# Nanobody Substitutions at the Surface of a Flammeovirgaceae Response Regulator

The surface covered by the binder consists of one face of a helix and the loops beside it. The helix displays hydrophobic side chains among charged ones, and next to it lie a cluster of acidic residues and a lysine. The target is a response regulator from Flammeovirgaceae, possibly a single domain of the protein, and the binder is a nanobody of 121 residues.

Target sequence: MDNNNYLIVEDQDIETMVTSRLIKKWFPDLVSTEKRNGKEALEYLSNSKNKFPGMIMVDLIMPIMDGFEFLERYDKTFHSKHPNTIVIVFTTSINPRDKTKALSFKCVSGFLEKPIGKDELMKVLK

Starting nanobody: QVQLVESGGRLVQTGGSLRLSCAASGDTSNIRYMGWFRQAPGKEREFVAAIYISDGSTYYADSVAGRFTISRDNAKNTVALQMNSLKPEDTAIYYCAANVLLSGGREKSYWGQGTQVTVSS

Predicted structure:
């Protein structure tokens, strides 16, 4: 990771809190920014005053702009400019088509089931 | 729809113990996890503990690890939070929460009304 900031894109407050708390436990230096849908996340990433995150964790199932739409736009707009940012899909979906589709995006480095596990996250971060 | 009802909050002395309980009712068949969060005056709501229904795994905030234990009653959608070695810093409204998996993989979170825990010095 290029820096200690990471972005969580998740619409459920409980899941955001659980995820951020787990990551803080495992990696105390990481600082989260939290957005509730893909649109808010893209607005945050597009603002040059914000430091671009070293890691992005994005859920597939969200209102307004879901994770697939977010990944499509991210892949087109940000990935080539920020090749070192680690993009991880984390989701409740066990549908193999969702995993295949998520991993088809060039920007995606990993696909994790919720709740995230330390070992699984470390494998993607390595 | 899921309804959550907490009970057990009260005033206790520093070093004391307290057990909170939360009962889930309604459409409880797809609960992924249940947990406890708390909110002290002037602070944001923070995670305390969670238990995942599928495998019984438990997760705790560092501030409560070793002092609090979350558990689930068998065959019931009731969770408990055993709080030992209580400190004034544990004073907060404690909320029960449930995360439910809906059709199509959507999630929805349900929250209880909260129960007040006050730890006197």
């Amino acid at each position: 990771m290029d820096n200690n900031n990471y972005l969580i894109v998740e619409d459920q407050d409980i899941e955001t809190m659980v995820t951020s708390r787990l990551i803080k436990k495992w990696f105390p230096d990481l600082v989260s920014t939290e957005k509730r849908n893909g649109k808010e996340a893209l607005e945050y990433l597009s603002n040059s005053k914000n430091k671009f995150p070293g890691m992005i964790m994005v859920d597939l199932i969200m209102p307004i702009m879901d994770g697939f739409e977010f990944l499509e736009r991210y892949d087109k707009t940000f990935h080539s400019k920020h090749p070192n940012t680690i993009v991880i899909v984390f989701t409740t979906s066990i549908n193999p088509r969702d995993k295949t589709k998520a991993l088809s995006f060039k920007c995606v480095s990993g696909f994790l089931e919720k709740p995230i596990g330390k070992d699984e996250l470390m494998k993607v971060l390595k | 729809q899921v309804q959550l009802v907490e009970s057990g909050g009260r005033l206790v002395q520093t070093g004391g113990s307290l057990r909170l309980s939360c009962a889930a009712s309604g459409d409880t068949s797809n609960i992924r996890y249940m947990g406890w969060f708390r909110q002290a005056p002037g602070k944001e709501r923070e995670f305390v503990a969670a238990i995942y229904i599928s495998d019984g795994s438990t997760y705790y905030a560092d501030s409560v690890a070793g002092r609090f234990t979350i558990s689930r009653d068998n065959a019931k959608n009731t969770v408990a939070l055993q709080m030992n070695s209580l400190k004034p810093e544990d004073t907060a409204i404690y909320y029960c929460a449930a995360n439910v998996l809906l059709s199509g993989g959507r999630e929805k979170s349900y929250w209880g009304q909260g129960t007040q825990v006050t730890v006197s010095s």

All structures and binding outcomes here are predicted, not measured. Numbering is sequential along each chain and follows no antibody scheme. Each step is compared with the reference, the best design so far, which is initially the starting nanobody.

## CDR3 and the acidic cluster, with flanking contacts

The first step changes glycine 105 to threonine and glutamate 107 to tyrosine, both in CDR3, and the predicted binding outlook is negative. In the reference, the backbone of Gly105 hydrogen-bonds to target Thr92, while Glu107 forms a salt bridge with target Lys114 despite lying near the target's acidic Glu10, Glu15 and Asp59. The variant cannot be placed reliably, so the lost charge and reduced loop flexibility are only possible causes.

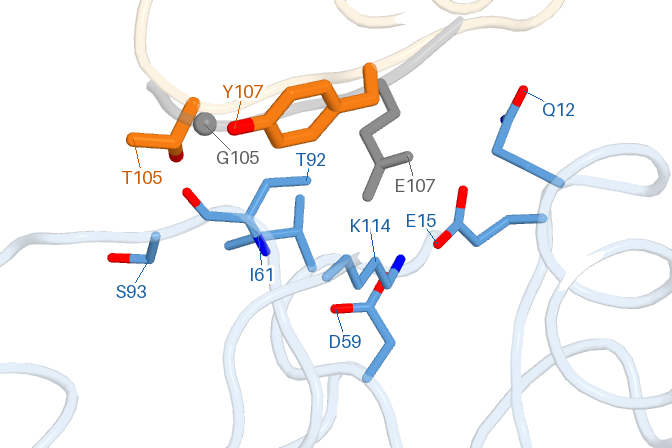
Glycine 105 to threonine and glutamate 107 to tyrosine are overlaid on the reference pose, with old side chains gray, new ones orange and target residues, including Thr92 and Lys114, blue. Throughout, dashed lines are the polar contacts of just the one model drawn; the discussion ignores those that don't recur across predictions.

With arginine 32 to valine in CDR1 and tyrosine 59 to aspartate in CDR2, the binder is predicted to bind less tightly. Arg32 ordinarily pairs with target Glu15, and Tyr59 rests against target Leu22. No dependable complex emerges, but valine cannot form a salt bridge and aspartate is poorly suited to a hydrophobic neighbour.

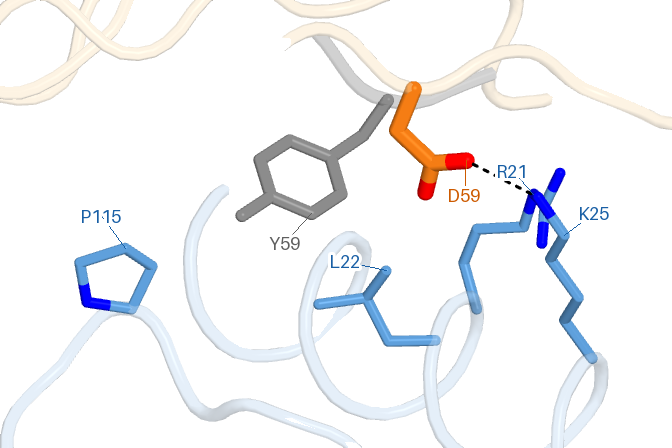
Tyrosine 59 to aspartate is shown with target Arg21, Leu22 and Lys25.

The form carrying arginine 106 to phenylalanine and glutamate 107 to asparagine has a weaker computed grip. In the reference, Arg106 lies against target Ile61. Phenylalanine could in principle do likewise, whereas asparagine offers target Lys114 no charge, although the variant's position is too uncertain to confirm either point.

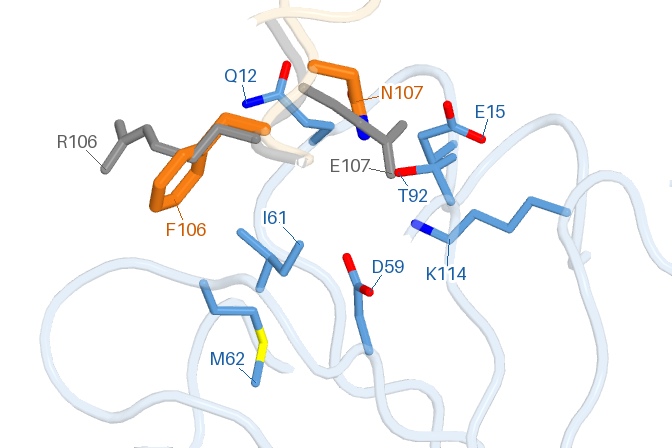
Arginine 106 to phenylalanine and glutamate 107 to asparagine appear with target Ile61 and Lys114.

After leucine 101 to proline and serine 109 to valine, both in CDR3, modelled binding deteriorates. Leu101 only grazes target Thr92, but Ser109 touches target Ile14 and hydrogen-bonds to target Gln12 through both backbone and side chain. Valine lacks the hydroxyl and proline may distort the loop, either of which could explain why no convincing pose is found.

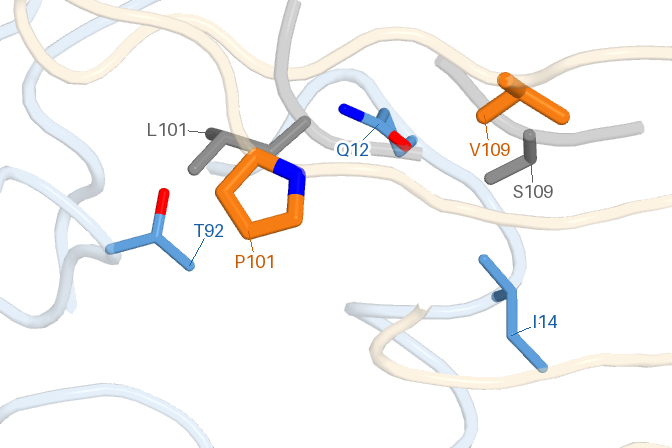
Leucine 101 to proline and serine 109 to valine appear with target Gln12, Ile14 and Thr92.

For glutamate 107 to arginine and serine 109 to glycine, the computed outlook is unfavourable. The bound arrangement is unresolved, but arginine would bring a positive charge toward target Lys114, and glycine removes the side chain that bonds to target Gln12.

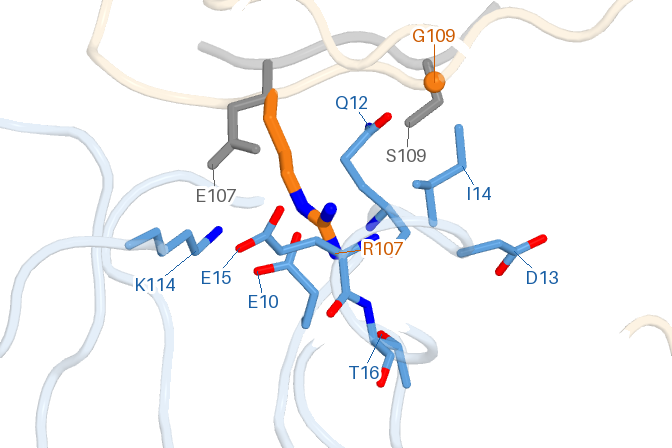
Glutamate 107 to arginine and serine 109 to glycine are overlaid on the reference pose near target Gln12, Glu15 and Lys114.

## CDR2 and CDR3 along the helix

With tyrosine 59 to arginine and glycine 105 to serine, the binder is expected to bind less tightly. Arginine may cover target Leu22 less well than a ring does, and serine may disturb the turn that reaches target Thr92. Without a trustworthy pose, both remain conjecture.

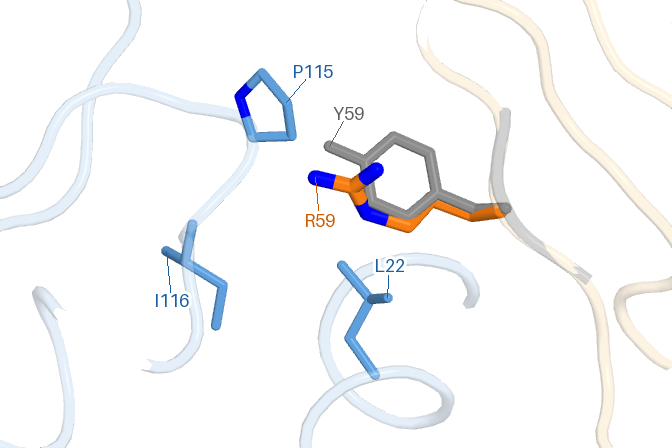
Tyrosine 59 to arginine is overlaid on the reference pose near target Leu22 and Pro115.

The form with tyrosine 59 to phenylalanine and arginine 106 to alanine is predicted to grip about as tightly as the reference. Phe59 lies against target Val18 and Leu22, while Ala106 scarcely reaches target Ile61. Neither the tyrosine hydroxyl nor the long arginine side chain therefore seems essential. The starting design remains the reference.

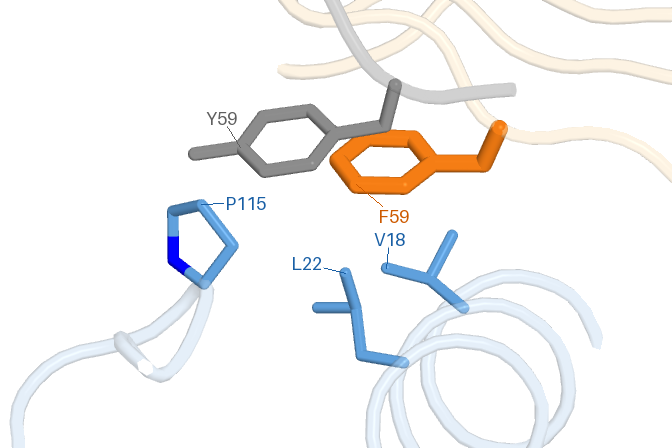
Tyrosine 59 to phenylalanine is shown with target Val18, Leu22 and Pro115.

After tyrosine 52 to leucine in CDR2 and serine 109 to threonine, predicted binding improves greatly. Leu52 keeps the contact with target Pro115, and Thr109 keeps the hydrogen bonds to target Gln12 but no longer rests on target Ile14. Elsewhere, binder Asn99 now meets that isoleucine and binder Phe37 reaches target Asp13. The smaller leucine or the more constrained threonine may let the nanobody seat better, but their effects cannot be separated. Both enter the new reference.

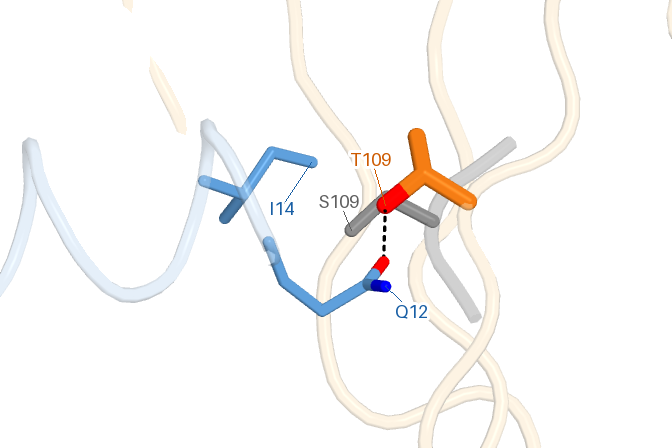
Serine 109 to threonine is shown with target Gln12 and Ile14.

For leucine 52 to methionine and threonine 109 back to serine, the modelled outlook is negative. Met52 still touches target Pro115, Ser109 still bonds to target Gln12, and CDR1 even gains hydrogen bonds. Binder Glu107 loses its packing against target Glu15, but the contacts do not clearly explain the decline.

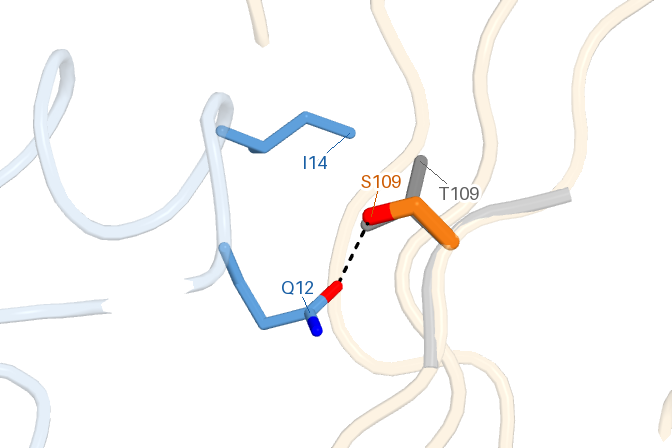
Threonine 109 to serine is shown with target Gln12 and Ile14.

With glutamate 107 to leucine and lysine 108 to tyrosine, the binder is computed to bind less tightly. Leu107 preserves the packing against target Gln12, Glu15 and Thr92, and position 108 stays peripheral. Leucine removes both the repulsion from the acidic cluster and the salt bridge to target Lys114, which suggests that the bridge is worth more than the repulsion costs.

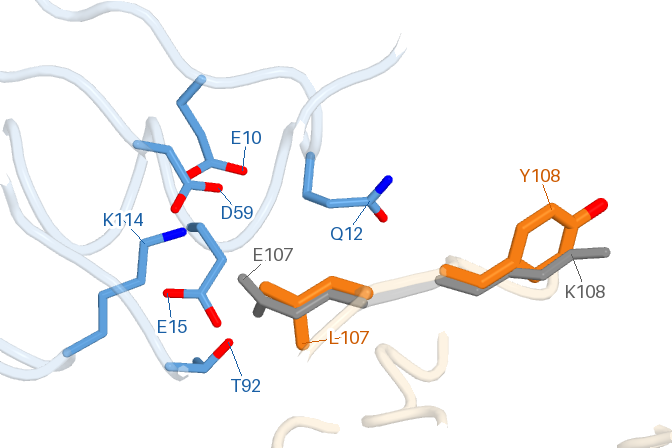
Glutamate 107 to leucine and lysine 108 to tyrosine appear with target Gln12, Glu15 and Lys114.

The form bearing glycine 104 to histidine and threonine 109 to tyrosine has a far weaker predicted grip. In the reference, Gly104 only brushes target Ile61, while Thr109 bonds to target Gln12. Both substitutions add considerable bulk to CDR3, and crowding may be why the variant finds no well-defined position.

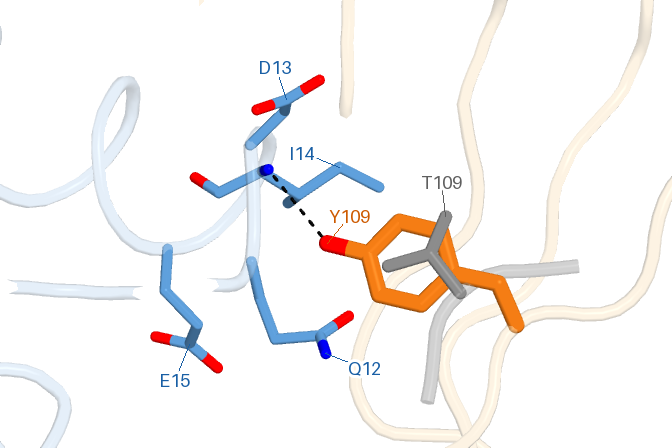
Threonine 109 to tyrosine is shown with target Gln12, Asp13 and Ile14.

After tyrosine 33 to glutamate in CDR1 and tyrosine 59 to histidine, computed binding holds roughly steady. Glu33 retains the contacts with target Ile14 and Val18 but puts a like charge beside target Glu15. His59 still covers target Val18 and Leu22, and it adds packing with target Arg21 and a hydrogen bond to target Lys25. A penalty and a gain may cancel, and neither substitution is kept.

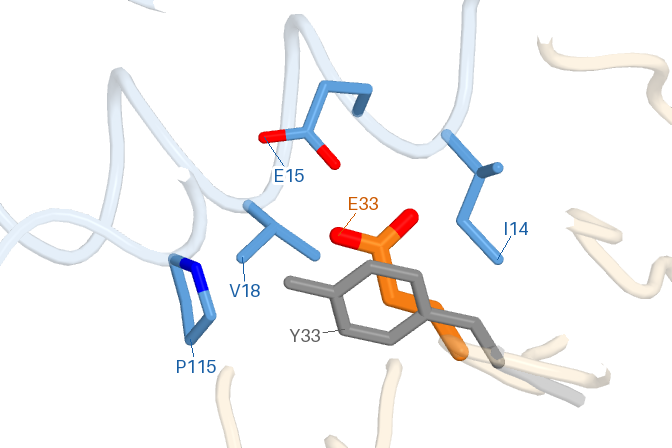
Tyrosine 33 to glutamate is shown with target Ile14, Glu15 and Val18.

## The amino-terminal end of the helix

For asparagine 99 to arginine and arginine 106 to leucine, both in CDR3, the predicted outlook is strongly negative. In the reference, Asn99 sits against target Ile14 and Arg106 against target Ile61, but the variant has no reliable placement. Since position 106 accepts alanine in an earlier step, the likelier difficulty is that arginine is too long for position 99, despite the acidic residues nearby.

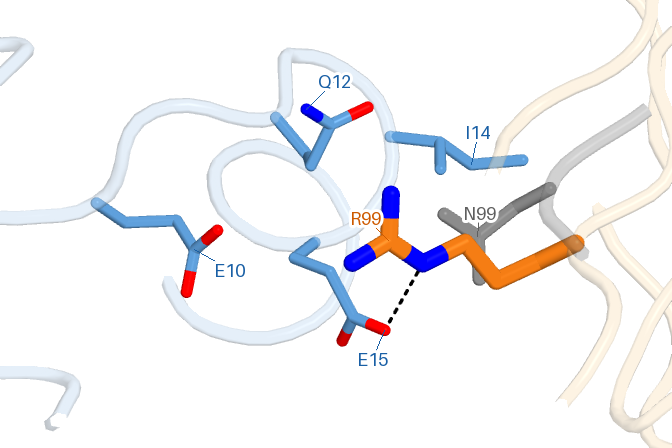
Asparagine 99 to arginine is shown with target Gln12, Ile14 and Glu15.

With serine 29 to alanine in CDR1 and asparagine 99 to leucine, the binder is predicted to bind more tightly. Position 29 has no persistent target contact before or after. Leu99, close to asparagine in size but nonpolar, extends the packing from target Ile14 to Gln12 and Glu15. It is the more plausible contributor, although it is not tested alone. Both substitutions join the reference.

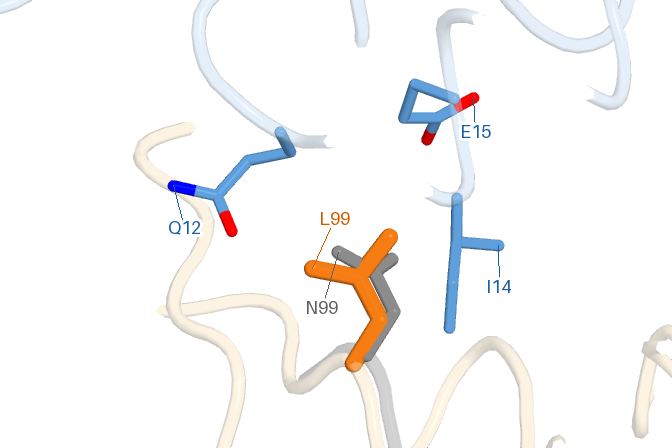
Asparagine 99 to leucine is shown with target Gln12, Ile14 and Glu15.

## The region around target Lys114 and Pro115

The form with leucine 52 to methionine and tyrosine 59 to leucine has a weaker modelled grip. Met52 stays on target Pro115, and Leu59 touches target Arg21 as well as Val18 and Leu22. However, binder Arg32 loses its packing with target Thr92, as does binder Glu107 with target Gln12 and Glu15. A flat ring at position 59 may support the overall seating better than a branched chain.

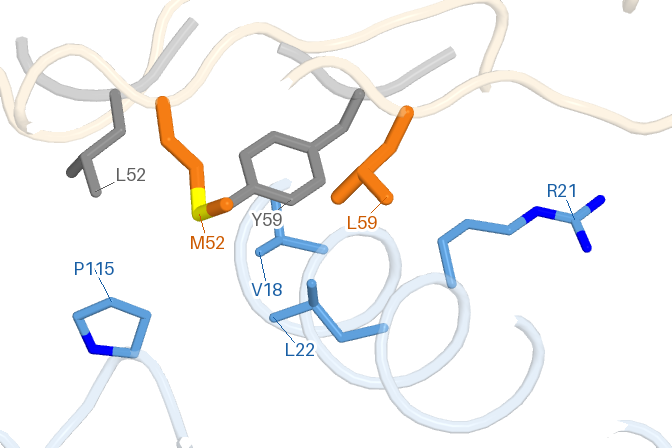
Leucine 52 to methionine and tyrosine 59 to leucine appear with target Val18, Leu22 and Pro115.

When leucine 52 to methionine is paired with lysine 108 to tyrosine, predicted binding is about unchanged, and the reference stands. Met52 again meets target Pro115, and Tyr108, like the lysine, hardly reaches target Gln12. Both thus seem tolerated, which points to their partners at positions 109, 107 and 59 as the likelier causes of the earlier declines.

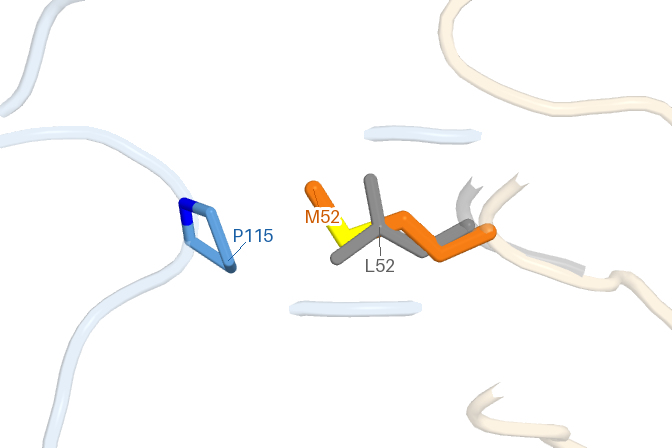
Leucine 52 to methionine is shown with target Pro115.

For arginine 32 to histidine and glutamate 107 to serine, the computed outlook is negative. The salt bridges to target Glu15 and Lys114 disappear, and the shorter side chains make only glancing contact. Binder Leu99 also loses target Ile14, and binder Gly105 its bond to target Thr92, suggesting that the charged pairs help hold neighbouring contacts in place.

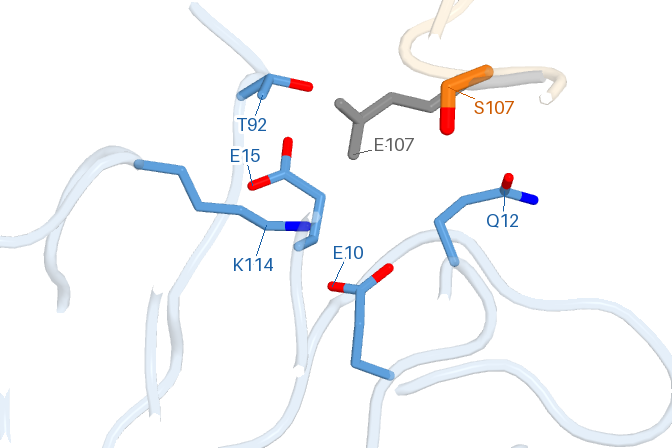
Glutamate 107 to serine is shown with target Gln12, Glu15 and Lys114.

## The interface as a whole

The best design carries serine 29 to alanine, tyrosine 52 to leucine, asparagine 99 to leucine and serine 109 to threonine. Its interface is modelled with confidence, and its predicted binding is far better than that of the starting nanobody.

Final sequence: QVQLVESGGRLVQTGGSLRLSCAASGDTANIRYMGWFRQAPGKEREFVAAILISDGSTYYADSVAGRFTISRDNAKNTVALQMNSLKPEDTAIYYCAALVLLSGGREKTYWGQGTQVTVSS

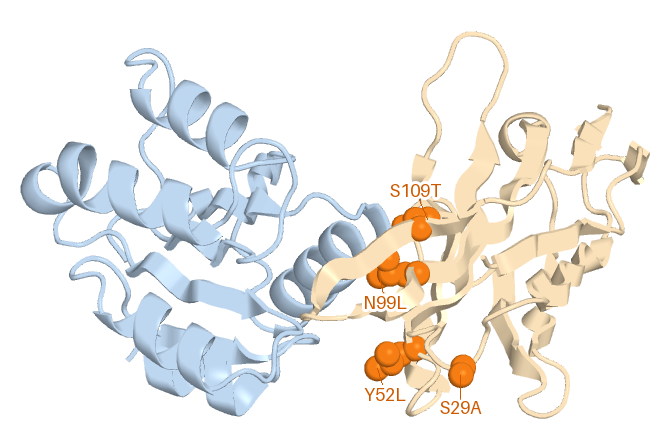
The final complex is shown with the target pale blue, the binder pale orange and the side chains that differ from the start as orange spheres.

The predictions favour a binder that covers the helix with nonpolar surface and anchors itself with complementary charges. Binder Tyr33, Phe37 and Leu99 surround target Ile14, a ring at position 59 covers target Val18 and Leu22, and leucine or methionine at 52 meets target Pro115. Binder Arg32 pairs with target Glu15, Glu107 with target Lys114, and framework Asp62 with target Arg21 and Lys24. A small hydroxyl-bearing residue at 109, preferably threonine, serves target Gln12, and glycine at 105 appears to suit the backbone bond to target Thr92. Positions 106 and 108 seem more permissive.

Because all substitutions come in pairs, these preferences are inferences. Within that limit, the predictions argue against replacing binder Arg32, Gly105 or Glu107, removing the ring at 59, placing arginine at 99, or giving position 109 a side chain that is bulky or lacks the hydroxyl.